Researcher: The target is a HEPN domain-containing protein from Thermodesulfobacteriota: MVYYIRAKSYYRYALDLFKDFSKIKGNPSELQKKAKEIFNLGLKAVWALSYVFPPEKPPEFEELWRKTVESLDPDDVGKLEKIKNVIFFEKPEEEKIIENIRLFLEIIKKVLQPIL

The starting binder is a nanobody, numbered sequentially along its chain: EVQLVESGGGLVQPGGSLRLSCAASGFTDSAYPSSWVRQAPGKGLEWIGEIFSSGRTNYNPSLKSLVTISRDNSKNTLYLQMNSLRAEDTATYYCTALADDEEDDDDLDDYWGQGTTVTVSS

This is the structural model for those sequences.
């Protein structure tokens, strides 16, 4: 029960950032930067499910990624990998960035649903 | 480097009010997501509420009518206003933040203060 305070905080912050996402229109570089921030918060939310407390820094991206993938349905693993490529390694149009972050948050919500 | 220090705790009578402060230092951004959490003696942690960089707030539904969270960015200080205090509100109160303490690191870390104790007793 108390174990999920940190996971919920990461997730709720990711959602809050997403609410303002459309306001970055016309600035693809900044939109992509914000998308990366939301993506990392989502991974931290899933990672936090494995740890109650004490305060500690989240591990490097590789560990966050591994913990998240372990928590996903097999069909969603492939989707998550495509989203990561779009956000981090492509130069997508703004609409594609927004769409992929929306899909990402749906995947994360699925994993977190039992504690939400 | 990053530090959160709660203050304003103490002894208060039932029905009273109290404002707790959380002073933040070492952060690279003045508008960071923050929250309040409490722990009553012998109990688990209870989430009180949060305030985001956007200024939006969320509260524990069971506490919503009793508490207000605010932030003064010019003072890097988070506040918890508590009203109509009861004996069951006796607890150690912690502030928390998601913050970046390195200029070149966009990764947010989770920080907690050491807490301030509130005792509600006649």
């Amino acid at each position: 029960m108390v174990y999920y305070i940190r996971a919920k905080s990461y997730y709720r912050y990711a959602l809050d950032l997403f609410k303002d996402f459309s306001k970055i229109k016309g600035n693809p570089s900044e939109l992509q930067k914000k998308a990366k921030e939301i993506f990392n918060l989502g991974l931290k939310a899933v990672w936090a499910l494995s740890y109650v407390f004490p305060p500690e820094k989240p591990p490097e991206f590789e560990e966050l990624w591994r913990k998240t993938v372990e928590s996903l349905d097999p069909d969603d693993v492939g989707k998550l990998e495509k989203i990561k490529n779009v956000i981090f390694f492509e130069k997508p149009e703004e609409e594609k960035i927004i769409e992929n972050i929306r899909l990402f948050l749906e995947i994360i919500k699925k994993v977190l649903q039992p504690i939400l | 480097e990053v530090q959160l220090v709660e203050s304003g705790g103490g002894l208060v009578q039932p029905g009273g009010s109290l404002r707790l402060s959380c002073a933040a230092s070492g952060f690279t951004d003045s508008a960071y997501p923050s929250s309040w959490v409490r722990q009553a003696p012998g109990k688990g942690l209870e989430w009180i509420g949060e305030i985001f960089s956007s200024g939006r707030t969320n509260y524990n539904p069971s506490l919503k009518s009793l508490v207000t969270i605010s932030r003064d960015n010019s003072k890097n200080t988070l506040y918890l206003q508590m009203n109509s205090l009861r004996a069951e509100d006796t607890a150690t109160y912690y502030c928390t933040a998601l913050a970046d303490d390195e200029e070149d690191d966009d990764d947010l870390d989770d920080y907690w203060g050491q807490g301030t104790t509130v005792t509600v007793s006649s």

Modeller: All structures and binding outcomes here are computed, not measured.

Researcher: What does D101Q/D109T in the binder's CDR3 do?

Modeller: Predicted binding is improved, and this becomes the baseline. D109 only grazes target K57 and P58, whereas T109 hydrogen-bonds to target K44. Binder L98 also gains packing on target Y13. Position 101 has no lasting contact either way, but its contribution cannot be separated.

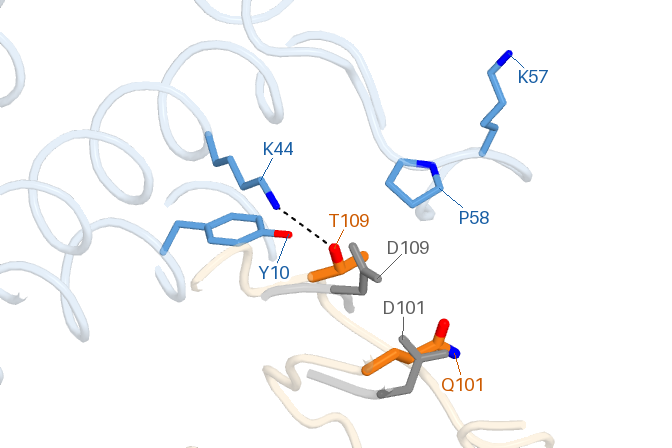
D109T and D101Q, with old side chains gray, new ones orange and target Y10, K44, K57 and P58 blue. Only one of the repeated predictions is pictured each time, with dashes for its possible hydrogen bonds; a bond that most other predictions lack is treated as absent in the text.

Researcher: And D107Y/D110L, in the same loop?

Modeller: It ranks higher, so both changes carry forward. Position 107 trades a salt bridge with target K44 for packing on K57, P58 and E60, plus a hydrogen bond to E60. L110 still rests against target R6 but gives up that salt bridge and the contacts with Y10 and P54. Covering these surfaces may be worth more than pairing exposed charges.

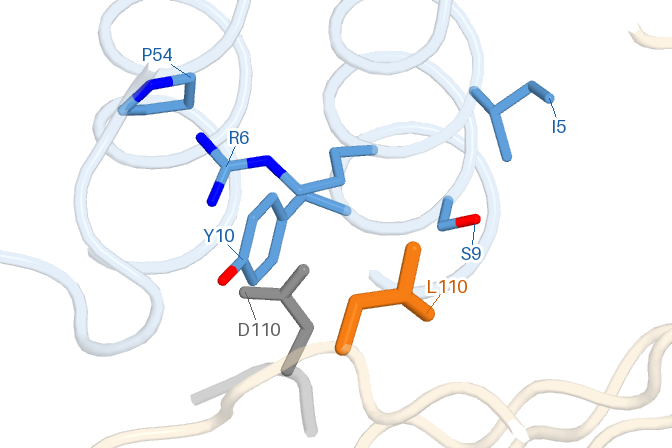
D110L beside target R6, Y10 and P54.

Researcher: How about N58E/Y111T, in CDR2 and CDR3?

Modeller: The predicted effect is strongly negative. Either residue at 58 just brushes target R12, and neither at 111 holds a contact. Binder S54 and R56 lose hydrogen bonds to target D16, but the changed residues' own contacts don't explain the drop.

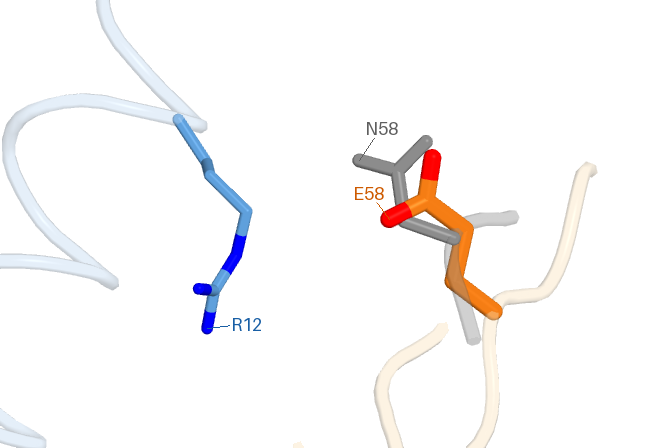
N58E near target R12.

Researcher: What happens with L98F/L108I/L110W in CDR3?

Modeller: It ranks lower. F98 and W110 reach target S9, and the backbone hydrogen bond from 108 moves from target Y10 to K44. The binder shifts, and its L45 and W112 lose target I5. The added bulk may displace existing packing.

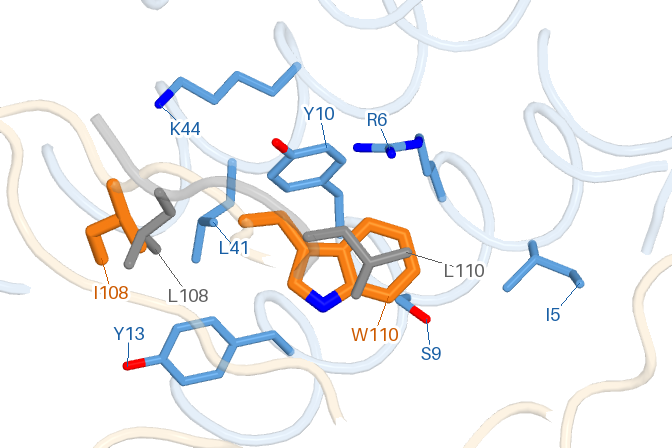
L108I/L110W with target I5, R6, S9, Y10, Y13 and K44.

Researcher: And P33L/D100L, in CDR1 and CDR3?

Modeller: This design is predicted to bind far worse. In the baseline, P33 lies against target Y13 and D100 has no stable partner. The variant cannot be placed reliably on the target, so there are no new contacts to interpret.

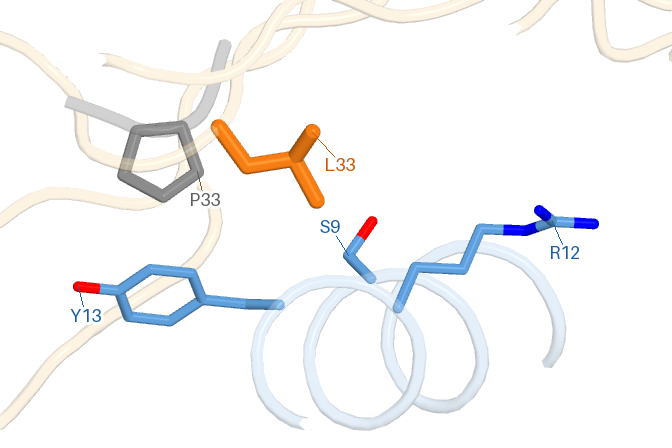
P33L with target S9, R12 and Y13.

Researcher: What about Y32K/S54T, in CDR1 and CDR2?

Modeller: Predicted binding is essentially unchanged, and the baseline stays. Neither residue at 32 engages the target. T54 lacks the serine's hydrogen bond to target D16, which suggests that bond is dispensable.

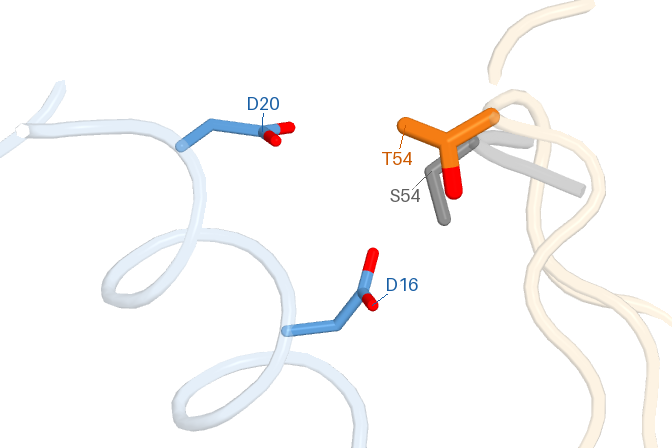
S54T near target D16 and D20.

Researcher: How does D105E/L108W/L110Y in CDR3 fare?

Modeller: The calculation disfavors it. W108 adds contacts with target L41 and K44, Y110 stays on target R6, and position 105 loses a faint contact with target K57. The binder moves, separating its Y107 from target K57 and its W112 from target I5. Larger rings may again cost packing elsewhere.

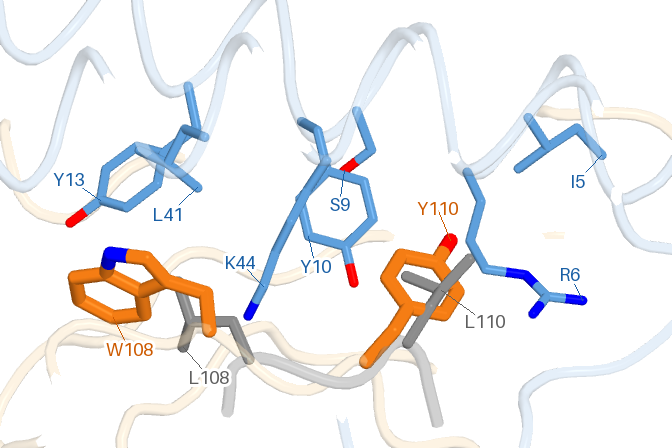
L108W/L110Y among target R6, Y10, Y13, L41 and K44.

Researcher: And F52E/R56S/T109E, across CDR2 and CDR3?

Modeller: Predicted binding is greatly reduced. E52 loses the ring's packing on target R12 and Y13 and puts a negative charge beside D16. S56 loses the salt bridges to target D16 and D20. In the altered pose, E52 pairs with target K19 and E109 with target K44, apparently without making up the loss.

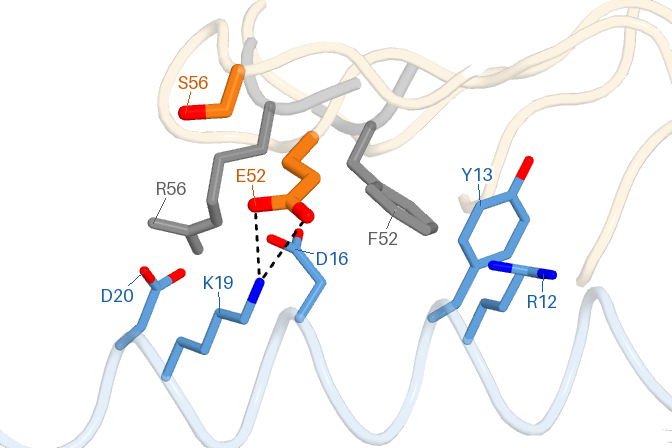
F52E/R56S facing target R12, Y13, D16, K19 and D20.

Researcher: What if the change is A31S/R56S?

Modeller: It ranks lower. Position 31 in CDR1 has no persistent contact before or after. S56 gives up the arginine's hold on target D16, K19 and D20, and binder S54 loses its bond to D16. Serine is probably too short, and lacks the charge, to engage these aspartates, though R56S is not isolated here.

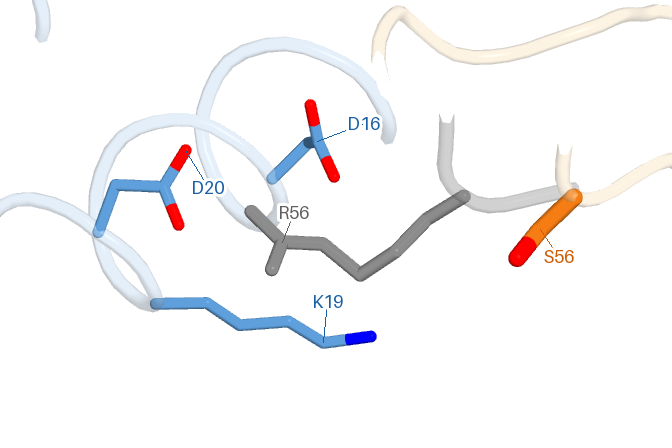
R56S beside target D16, K19 and D20.

Researcher: And P33D/R56S?

Modeller: It is strongly disfavored by the calculation, and no dependable arrangement emerges. The changes remove both the proline on target Y13 and the arginine bridging target D16 and D20, plausibly weakening neighboring anchors together.

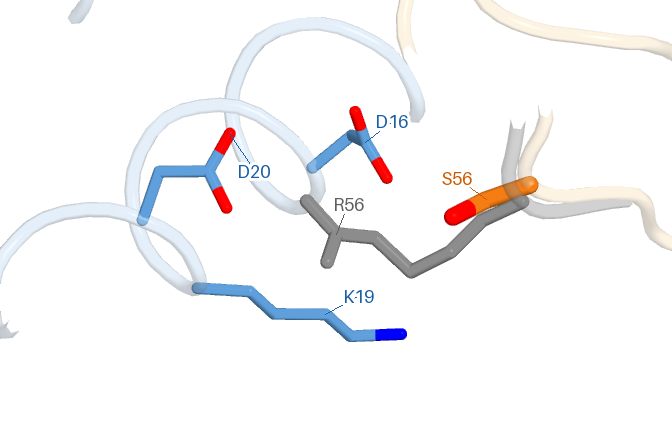
R56S laid onto the earlier design's pose, with target D16, K19 and D20.

Researcher: What does L108I/L110I do in CDR3?

Modeller: It ranks far lower. The leucines sit on target Y13 and R6, with the backbone of 108 bonded to target Y10. Isoleucine branches closer to the backbone and might distort this loop, but the variant's placement is too uncertain to tell.

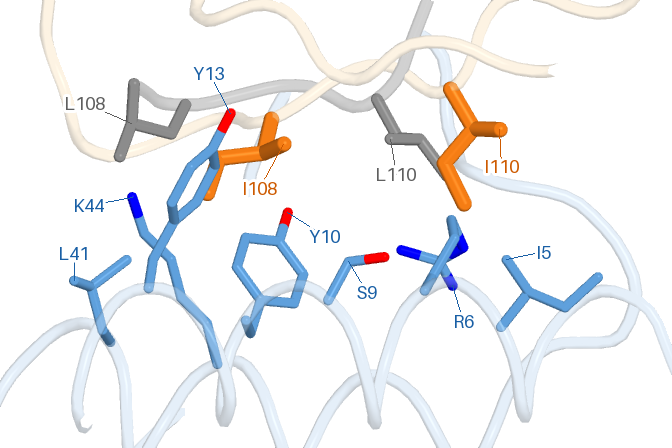
L108I/L110I with target R6, Y10 and Y13.

Researcher: How about Y32K/P33L/D100L?

Modeller: The predicted effect is positive, making this the new baseline. K32 now lies against target Y13, while position 33 moves from Y13 to target S9. L100 finds no steady partner, and binder Y107 gains a hydrogen bond to the backbone of target P55.

P33L/D100L alone ranks far lower, so Y32K makes the difference in this combination, despite bringing no gain alongside S54T. Perhaps lysine's long chain covers the tyrosine that P33 leaves behind.

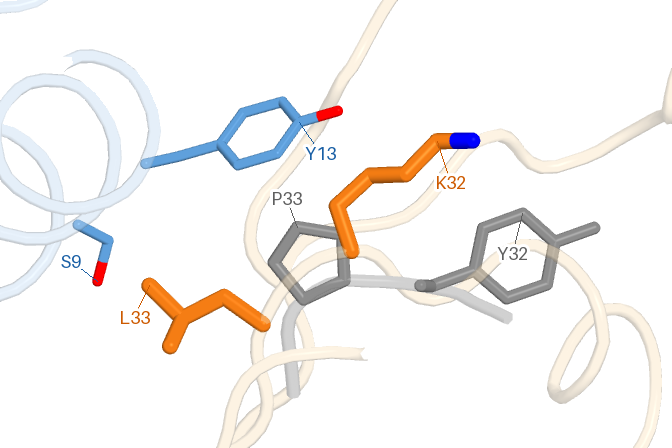
P33L and Y32K beside target S9 and Y13.

Researcher: What comes of Y107V/L110P in CDR3?

Modeller: Predicted binding is sharply reduced. V107 keeps target P58 but loses P55 and K57, and P110 keeps target R6 but loses I5. The smaller side chains probably cover too little, and proline may also constrain the loop.

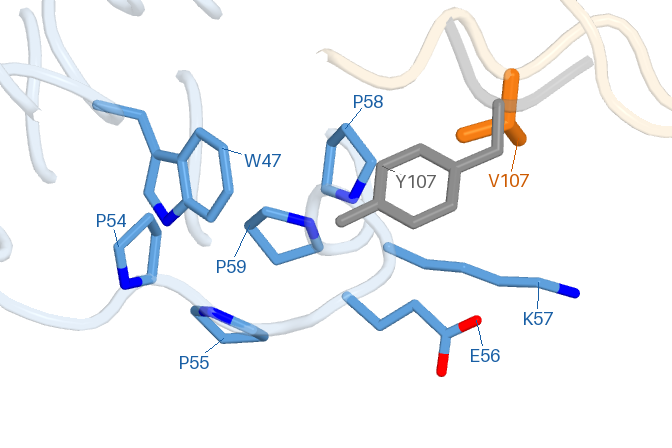
Y107V with target P55, K57 and P58.

Researcher: And L33I/S54L, in CDR1 and CDR2?

Modeller: It is predicted to bind worse. I33 adds target R12 and Y13 to its S9 contact, but binder F52 loses Y13. L54 merely skims target D20, as S54 does D16. Isoleucine may compete with F52 for space.

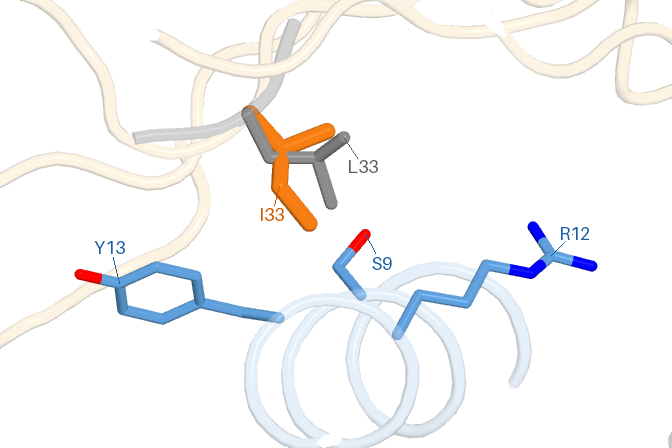
L33I against target S9, R12 and Y13.

Researcher: What about F52I/L98F/L110S, in CDR2 and CDR3?

Modeller: It ranks much lower. I52 retains only target D16, F98 exchanges target Y13 for S9, and S110 hardly reaches target I5 and R6. The binder repositions and its W47 loses target R12, so thinner packing along the helix is a likely cause.

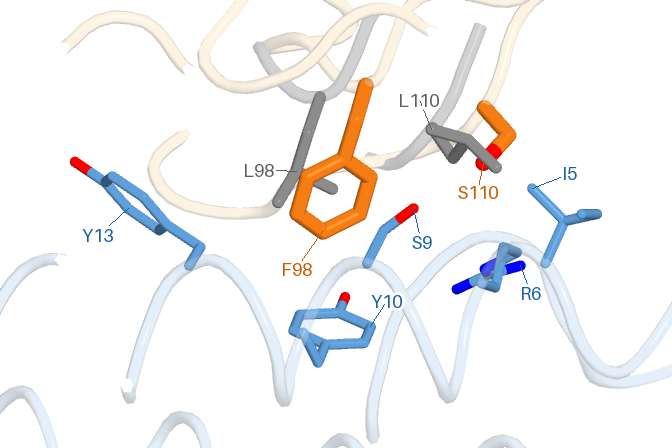
L98F/L110S with target I5, R6, S9, Y10 and Y13.

Researcher: And F52Y/L98F?

Modeller: The calculation heavily disfavors it. Y52 keeps target R12 and D16 but loses Y13, while F98 adds target S9. Binder Y107 also loses its bond to target P55. Crowding around Y13 is possible, although these modest contact changes don't fully explain so large a drop.

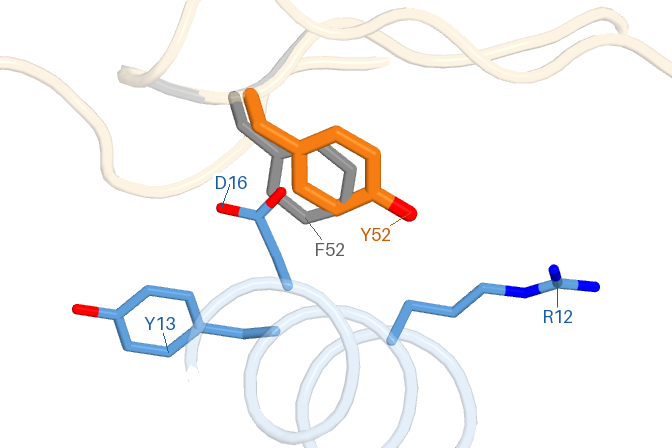
F52Y beside target R12, Y13 and D16.

Researcher: Which design is best overall?

Modeller: The one carrying Y32K/P33L/D100L/D101Q/D107Y/D109T/D110L. It is predicted to bind far better than the start, with a confidently modelled interface.

Its sequence is: EVQLVESGGGLVQPGGSLRLSCAASGFTDSAKLSSWVRQAPGKGLEWIGEIFSSGRTNYNPSLKSLVTISRDNSKNTLYLQMNSLRAEDTATYYCTALALQEEDDDYLTLYWGQGTTVTVSS

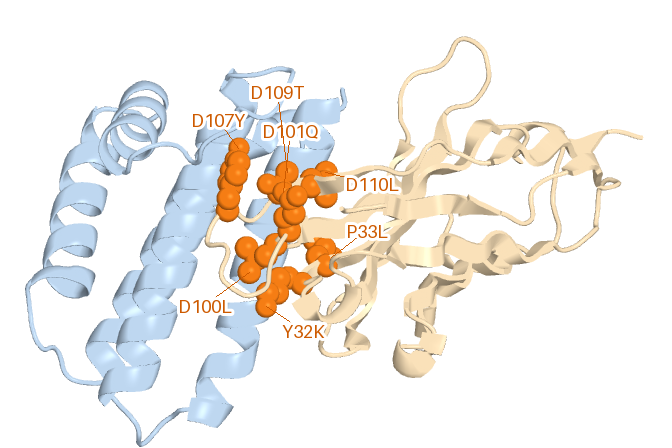
The final complex, with the target pale blue, the binder pale orange and side chains that differ from the start as orange spheres.

Researcher: What does this target want from a binder?

Modeller: The predictions favor closely fitted packing along the target's N-terminal helix. Binder framework residues V37, L45 and W112 cover target V2 and I5. Leucines at 98, 108 and 110 fit against target I5, R6, Y10 and Y13, and F52 lays its ring across target R12, Y13 and D16. Binder K32 and L33, favored together with L100, cover target Y13 and S9. Off the helix, tyrosine at 107 offers a ring and a hydrogen bond to the target's P55–P58 loop.

The favored designs also keep specific charge pairs: binder E50 with target R12, which binder W47 also contacts, and a long, positive R56 with target D16 and D20.

The predictions disfavor designs that shorten binder R56 or Y107, replace F52, or swap those CDR3 leucines for aromatic, beta-branched or small residues. These changes all come in combinations, so each position's preference remains an inference.